# Shaping a helical minibinder against a YopX domain protein

The target is a YopX domain-containing protein from an unclassified Candidatus Saccharibacteria organism, and the sequence may cover just one domain. Its binding site consists mainly of strands and loops, with both aromatic and acidic side chains. All structures and binding effects here come from computation, not experiment.

Target sequence: MRELGFRVLDKETNDYGLSDFLLLDSNGKLMFFNFAGDGVKIQYVNQKNFVVEHATGVLDKNGKMIYVGDIIRMRFPYDKRFIDNFVVVEDKASPYIGLLTEPKCTEVFVLARRLSSQYEIIGDIHHNPELLDKDQSNEEE

Starting binder, 90 residues: GKSLVERLAEVNDALEKAGTYDESLIKAAGKVLNEAMAEMGEVIASDSDRATEEYRALQKISSSMLRKLRKEPGAASSFETVRYLYEKLQ

Computed backbone of the complex, before any changes:
Amino acid sequence: MRELGFRVLDKETNDYGLSDFLLLDSNGKLMFFNFAGDGVKIQYVNQKNFVVEHATGVLDKNGKMIYVGDIIRMRFPYDKRFIDNFVVVEDKASPYIGLLTEPKCTEVFVLARRLSSQYEIIGDIHHNPELLDKDQSNEEE
Amino acid sequence: GKSLVERLAEVNDALEKAGTYDESLIKAAGKVLNEAMAEMGEVIASDSDRATEEYRALQKISSSMLRKLRKEPGAASSFETVRYLYEKLQ
């Protein structure tokens, strides 16, 4: 995998800018690495400040890695008139990554590598939650 | 003298404009990036405000710089900070 295996949302700044500088230990705890004159300095961060979002291993149609928390647009493969937006979620009850039309929806679609060309990353749940609002996206004259 | 943010930005601009990275540029980038990461580390360790203009500039420029250096395998081999992070991403 050429991308990071995860990204990290900083809740204070509301961005992913620290992802390049953070690593996970074997227990899933975030650490900040820096380099001092005598080697590597590792320090745990306040875990409550951050959200870890894992890479799914599936690319979108533009070759970009899809992460948990992304919002993707998918055109249904059998009918171009059906386009919808989904948030990417982990399903704790199965090994599959789920797609939800809204965060608390009970109907879950499966993220599938074979459908990569049908997916387009359009945002993420932290910066673009409005992309899941049906009232705004359901504009008919 | 110039602030750390100013020095970081100058080197990042040099990386942006360079077609290839010579050894002196890689060393200058490594030095200023290490200083920036040390300062960021102190802010993070003390759970201090990360929304200040200064901190956000350090973070943004450092990330941009690291991403440029990560694409250059020679830079990874000659710059310990970049090399470590580069290897962790492989």
């Amino acid at each position: 995998m050429r991308e990071l295996g995860f990204r990290v949302l900083d809740k204070e700044t509301n961005d992913y800018g620290l992802s390049d500088f953070l690593l996970l230990d074997s227990n899933g705890k975030l650490m900040f690495f820096n380099f001092a004159g005598d080697g590597v300095k590792i320090q745990y961060v306040n875990q409550k400040n951050f959200v870890v979002e894992h890479a799914t291993g599936v690319l979108d149609k533009n070759g970009k890695m899809i992460y948990v928390g992304d919002i993707i647009r998918m055109r249904f493969p059998y009918d171009k008139r059906f386009i919808d937006n989904f948030v990417v979620v982990e399903d704790k009850a199965s090994p599959y990554i789920g797609l939800l039309t809204e965060p608390k929806c009970t109907e879950v679609f499966v993220l599938a590598r074979r459908l990569s060309s049908q997916y387009e990353i359009i945002g993420d749940i932290h910066h673009n939650p409005e992309l899941l609002d049906k009232d705004q996206s359901n504009e008919e004259e | 003298g110039k602030s750390l943010v100013e020095r970081l930005a100058e080197v990042n601009d040099a990386l942006e404009k360079a077609g290839t990275y010579d050894e002196s540029l890689i060393k200058a980038a490594g030095k200023v990036l290490n200083e920036a990461m040390a300062e960021m580390g102190e802010v993070i360790a003390s759970d201090s405000d990360r929304a200040t203009e200064e901190y956000r500039a350090l973070q943004k420029i450092s990330s941009s710089m690291l991403r440029k250096l990560r694409k250059e395998p020679g830079a990874a081999s000659s710059f310990e900070t970049v090399r470590y992070l580069y290897e962790k991403l492989q």

Mutations always refer to the binder, and each candidate is built from and compared with the current lead, the best design so far.

## The acidic loops and aromatic face

A45R+D49N+R70A is predicted to leave the complex about as stable as before, so the starting design stays. D49N removes a negative charge near target E12, while R70A gives up a salt bridge to target D20. Binder position 45 only grazes target Q43 either way. A gain and a loss may be cancelling.

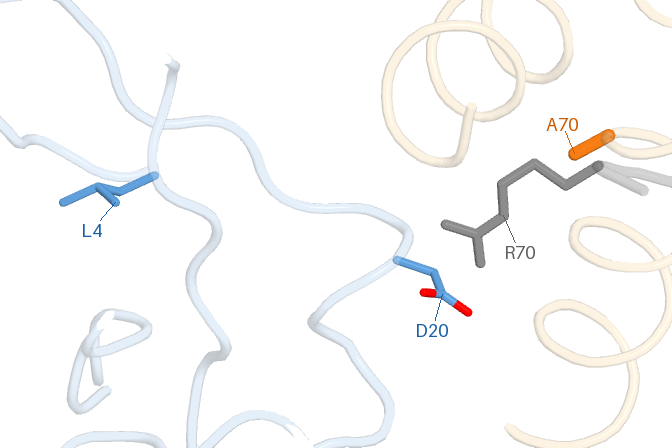
R70A near target L4 and D20, with the old side chain gray, the new one orange and target residues blue. Dashes in these pictures mark polar contacts in a single prediction; a bond that most other predictions lack is treated as absent in the text.

D49N+Y55F+Y86W is predicted to stabilize the complex and becomes the current lead. Besides the charge removal near target E12, binder F55 rests against target L18, which tyrosine hardly reached. Binder W86 meets target F35 and G39, where tyrosine had no lasting contact. Better nonpolar coverage is a plausible reason, though no single mutation can be credited.

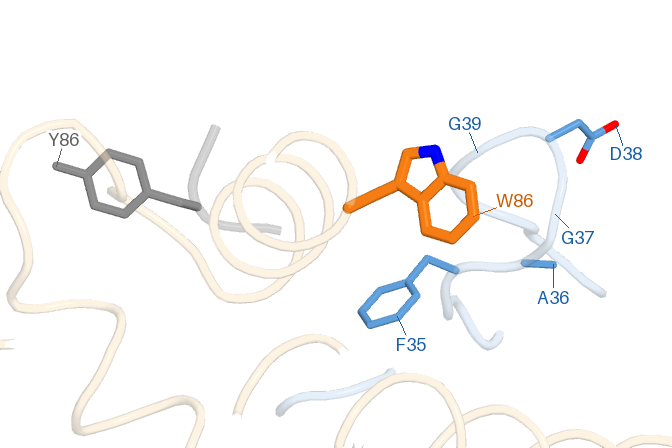
Y86W beside target F35 through G39, with the old binder overlaid on the new pose.

## Helices 3 and 4 around target D20

S63N+R67Y+V82M is predicted to destabilize the complex severely, leaving no reliable pose. In the current lead, binder S63 hydrogen-bonds to target D20, binder R67 forms a salt bridge with it, and binder V82 touches target F33 and F35. Lost charge pairing or crowding could be responsible.

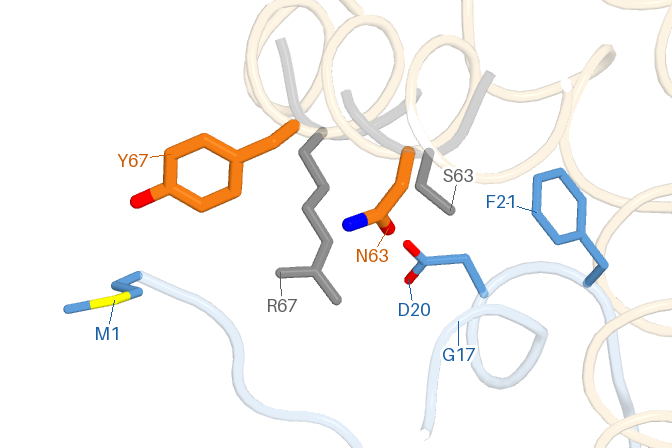
S63N+R67Y overlaid on the earlier pose, near target G17, D20 and F21.

With A45Y+L66Q+S78D, the complex is predicted to be strongly destabilized. Binder Q66 still touches target F21, but puts a polar amide where leucine suited the ring. Binder Y45 and D78 find no lasting partners, the latter perhaps repelled by target D20. The pose shifts, and binder M40 loses target F21.

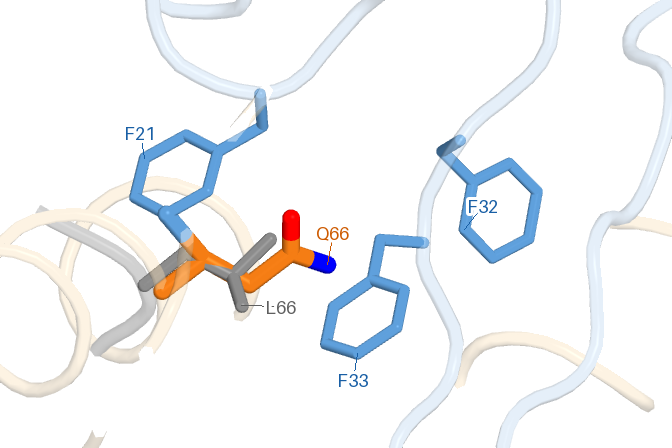
L66Q near target F21, F32 and F33, with the old binder overlaid on the new pose.

## Helix 2 and the loop that follows

A38R is predicted to make little difference to stability and is not kept. The alanine only brushed target N34, whereas arginine lies against target F35 and hydrogen-bonds to its backbone. The cost of ordering a flexible side chain may offset those contacts.

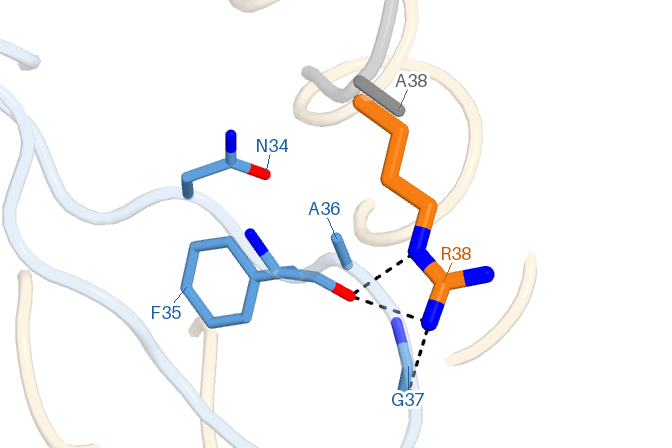
A38R alongside target N34, F35, A36 and G37.

For A51M, predicted stability is also about level, and the current lead stays. Methionine makes fuller contact with target E12 and T13 than alanine did, and the pose shifts. These polar residues probably offer little reward for nonpolar bulk.

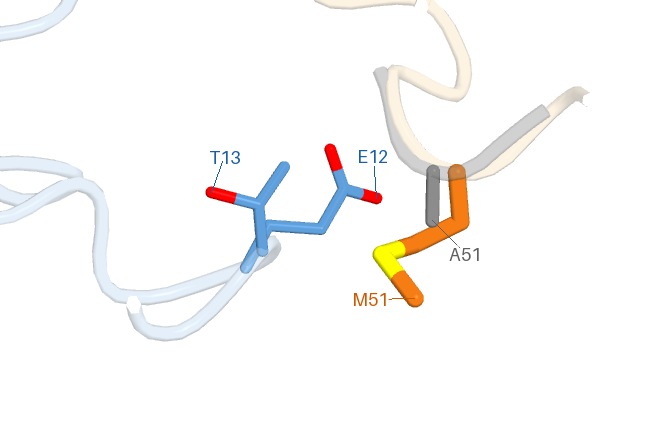
A51M next to target E12 and T13.

R50N is predicted to destabilize the complex sharply. Binder R50 forms salt bridges with target D10 and E12, plus a backbone hydrogen bond to the latter. Asparagine manages only a hydrogen bond to target D10, and the pose moves. This lone mutation suggests that arginine's charge and reach anchor the loop.

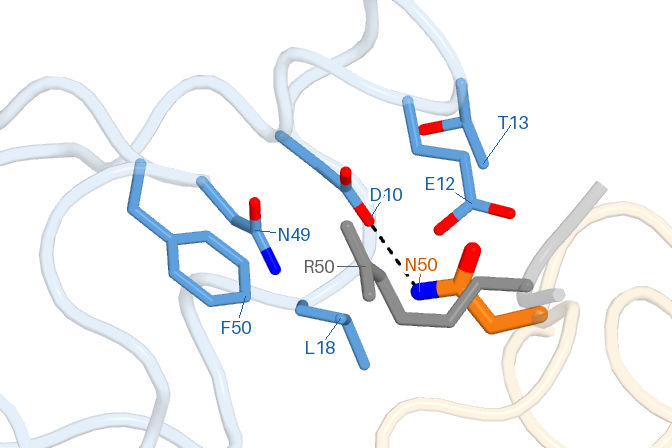
R50N among target D10, E12, T13 and N49.

M37F+Q59K+R67Q is predicted to destabilize the complex. At binder position 37, phenylalanine keeps target F21 but trades target F33 and N34 for F35. Binder K59 gains a salt bridge to target D15 while losing the hydrogen bond to the backbone of target G17, and binder Q67 lets go of target D20. The new charge pair apparently cannot cover the losses.

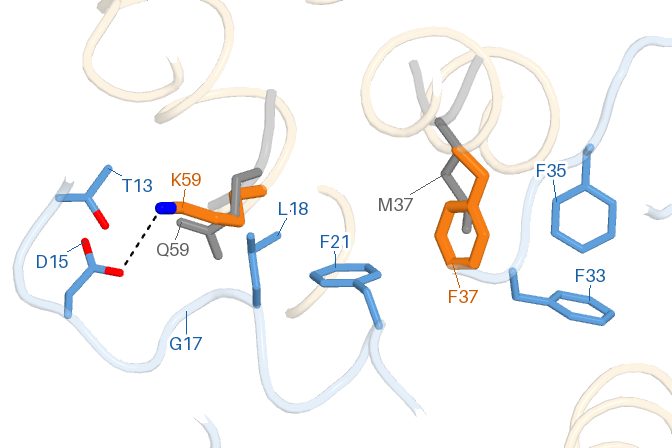
M37F+Q59K with target D15, G17, F21, F33 and F35.

N34Q is predicted to stabilize the complex, and this candidate becomes the current lead. Asparagine scarcely reached target F35 and A36; glutamine, one methylene longer, settles against both. Binder L33 also gains target F35, while binder G41 and S78 gain backbone-mediated hydrogen bonds with target Q43 and D20, respectively. The extra reach seems to seat the binder more snugly.

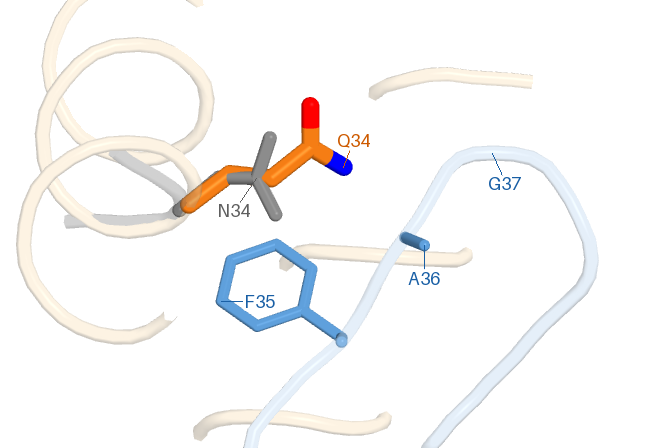
N34Q beside target F35, A36 and G37.

## The hydrophobic centre and its rim

The M40L+N49R+L85V candidate is predicted to destabilize the complex. Binder M40 spanned target F21 and F32, but the shorter leucine touches only the first. Binder position 85 switches from target F35 to F33, and the arginine at 49 hardly engages target E12 despite its opposite charge. The pose shifts, dropping the hydrogen bonds from binder G41 and S78.

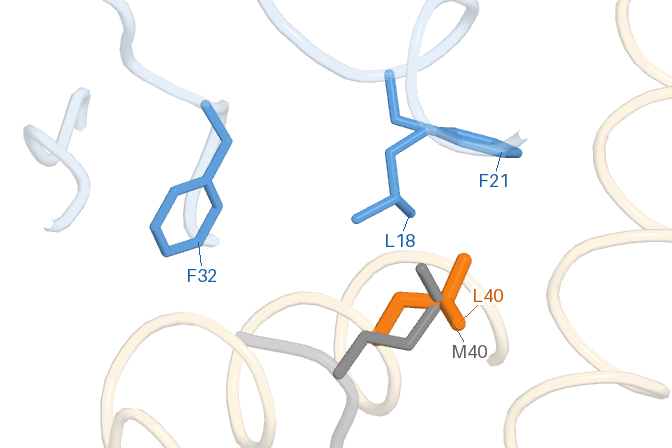
M40L near target L18, F21 and F32.

S78P leaves predicted stability essentially unchanged and is not adopted. Serine touched target F33 and hydrogen-bonded to the backbone of target D20, while proline nestles against target L4 and D20. That hydrogen bond therefore looks replaceable.

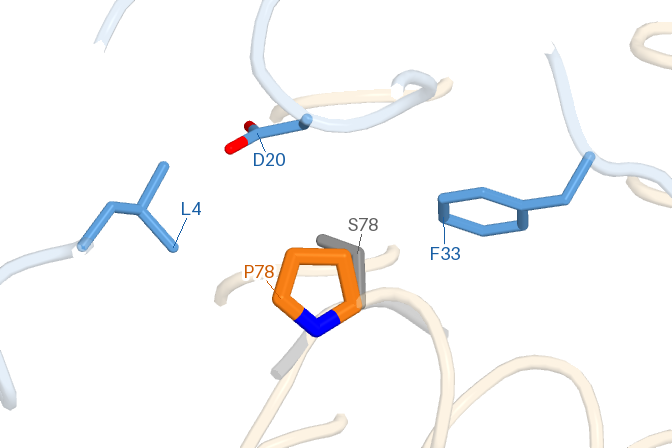
S78P with target L4, D20 and F33.

F79Y is predicted to destabilize the complex heavily, with no trustworthy pose remaining. Binder F79 sits among target L23, F33, V40 and I42, all hydrophobic. Tyrosine adds only a hydroxyl, which probably finds neither room nor a hydrogen-bond partner there.

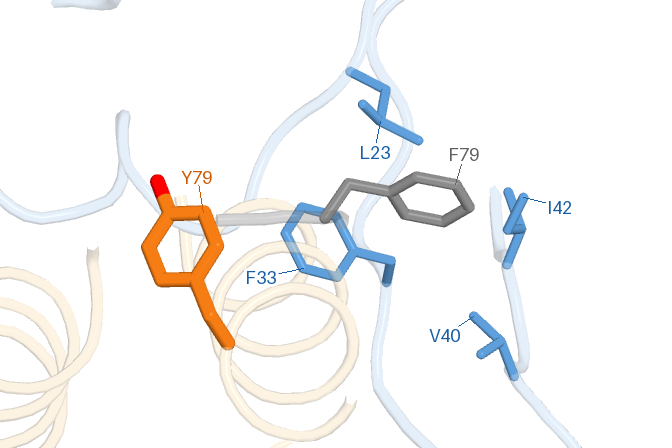
F79Y overlaid on the earlier pose, among target L23, F33, V40 and I42.

A45R, now by itself, is predicted to destabilize the complex. Alanine grazed target Q43, and arginine merely skims that residue and target N34. Meanwhile binder L33 loses target F35, binder Q34 loses target A36, and binder M37 loses its backbone hydrogen bond to target N34. Helix 2 may be disturbed, although the earlier combination containing A45R showed no net cost.

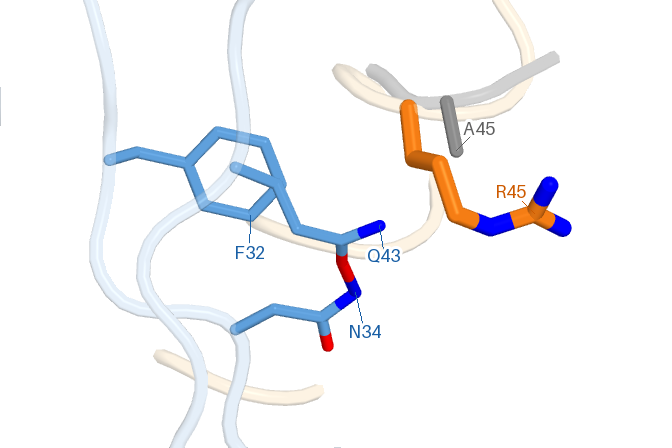
A45R near target F32, N34 and Q43.

A large destabilization is predicted for I44V+A45I+R67Y, which yields no dependable pose. Valine shortens binder I44, which touched target L18, F32 and V45. Isoleucine adds bulk at 45, and tyrosine cannot reproduce the salt bridge to target D20. Their separate effects are unknown.

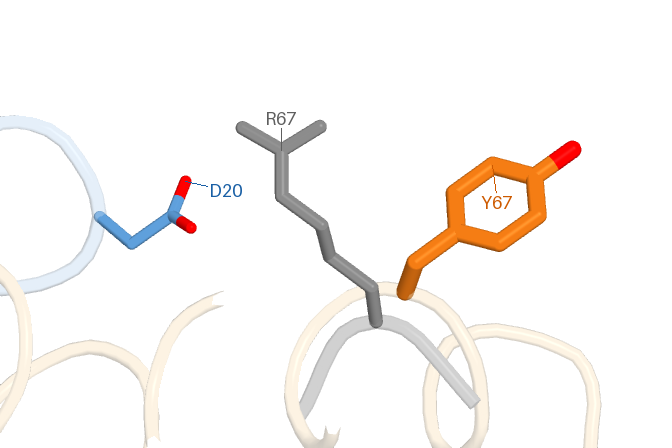
R67Y overlaid on the earlier pose, beside target D20.

## Charge pairs and interface edges

G30A+R50E+S78Y is predicted to destabilize the complex greatly, and no convincing pose emerges. R50E puts a negative charge where arginine paired with target D10 and E12, so repulsion is a likely contributor. The other mutations add bulk near target F35 and F33, respectively.

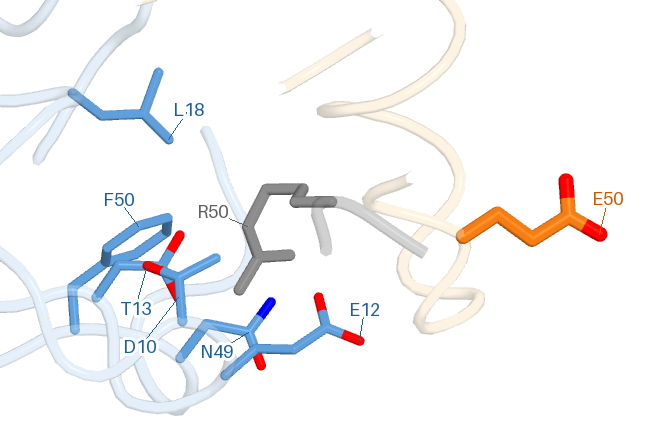
R50E overlaid on the earlier pose, near target D10, E12 and N49.

L33F+R50E+R56Q is predicted to destabilize the complex drastically, with the binder in a different pose. Binder position 33 keeps target F35 and adds target V40, but binder E50 and Q56 hold nothing consistently. The salt bridges to target D10, E12 and D15 are gone, probably outweighing the extra aromatic contact.

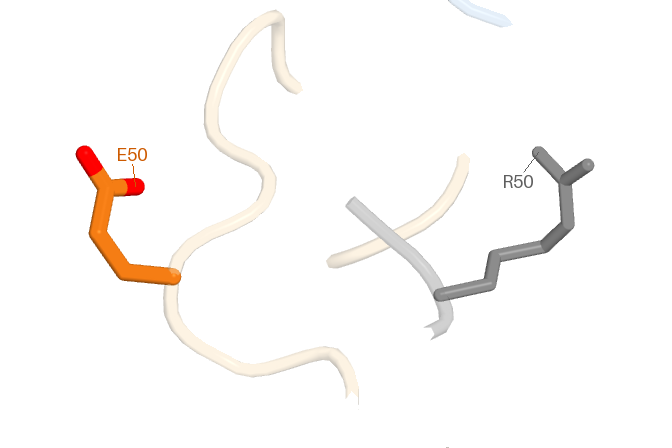
R50E with the old binder overlaid on the new pose and no target residue close enough to draw.

For R56K+R67S+Q90I, the prediction is a destabilized complex. Lysine retains the charge at binder position 56 yet loses target D15, hinting that arginine's reach or shape matters. Serine gives up the salt bridge to target D20. The terminal residue exchanges a glancing contact with target G37 for equally faint ones with target R2 and L4.

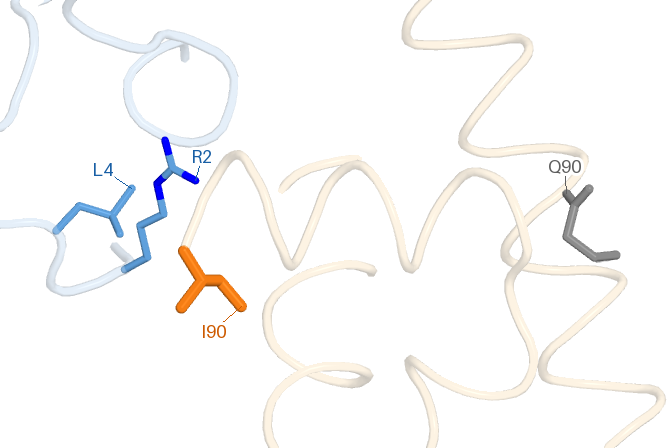
Q90I near target R2 and L4, with the old binder overlaid on the new pose.

A38V+A51Y+F55V is predicted to destabilize the complex. Binder V38 gains target F35, and binder Y51 hydrogen-bonds to target D10 while covering target E12 and T13. However, binder V55 loses target L18, the pose shifts, and binder L33, Q34 and M37 each shed contact. The gains at the rim apparently do not compensate.

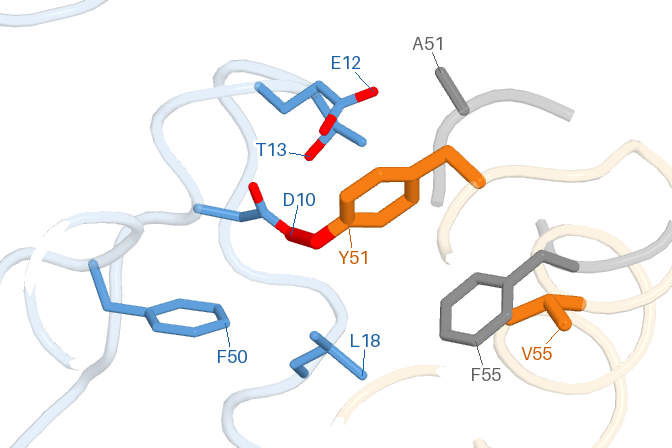
A51Y+F55V with target D10, E12, T13 and L18.

Q34I+A51S+R70Y is predicted to have little net effect on stability and is not carried forward. Isoleucine exchanges glutamine's contacts with target F35 and A36 for a backbone hydrogen bond to target N34. Binder position 51 stays marginal, and position 70 loses only a faint touch of target R2. Gains and losses elsewhere may balance.

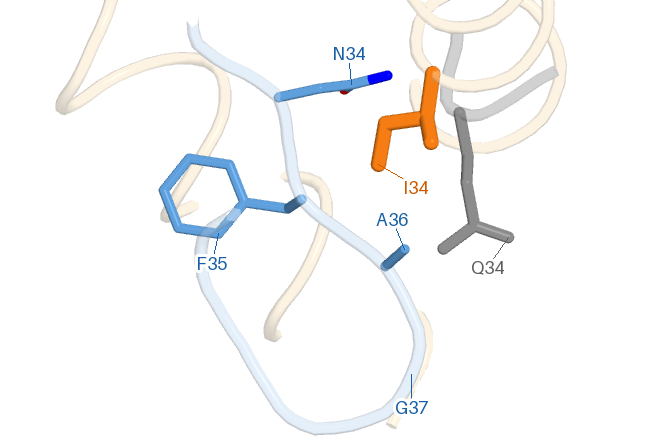
Q34I beside target N34, F35 and A36.

## What this target wants from a binder

The best design carries N34Q+D49N+Y55F+Y86W. It is predicted to form a far more stable complex than the starting design, with a confidently modelled interface.

Final sequence: GKSLVERLAEVNDALEKAGTYDESLIKAAGKVLQEAMAEMGEVIASDSNRATEEFRALQKISSSMLRKLRKEPGAASSFETVRYLWEKLQ

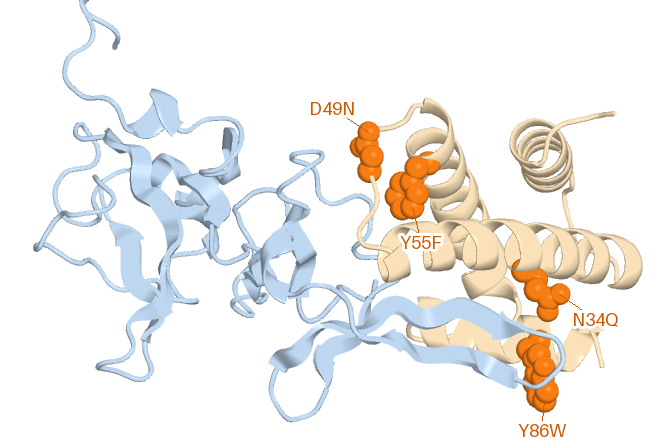
The final complex, target pale blue and binder pale orange, with side chains changed from the start as orange spheres.

The predictions favor a hydrophobic centre bordered by positive charge. The clearest requirements, each isolated by a single mutation, are binder F79 in the pocket of target L23, F33, V40 and I42, and binder R50 against target D10 and E12. Glutamine at binder position 34 is favored over asparagine for reaching target F35 and A36.

Evidence from combined mutations is less direct. It supports binder M37, M40, I44 and L66 over the nonpolar patch around target F21 and F32, and binder R56 and R67 opposite target D15 and D20. It also supports, as a group, neutral N49 in the binder's loop, F55 against target L18, and W86 against target F35 through G39.

The predictions argue against a hydroxyl on the ring at binder position 79, a short neutral or acidic residue at 50, and bulk at 45. Extra contacts from binder positions 38 and 51 bring no predicted gain, so preserving the pocket and the charge pairs comes first.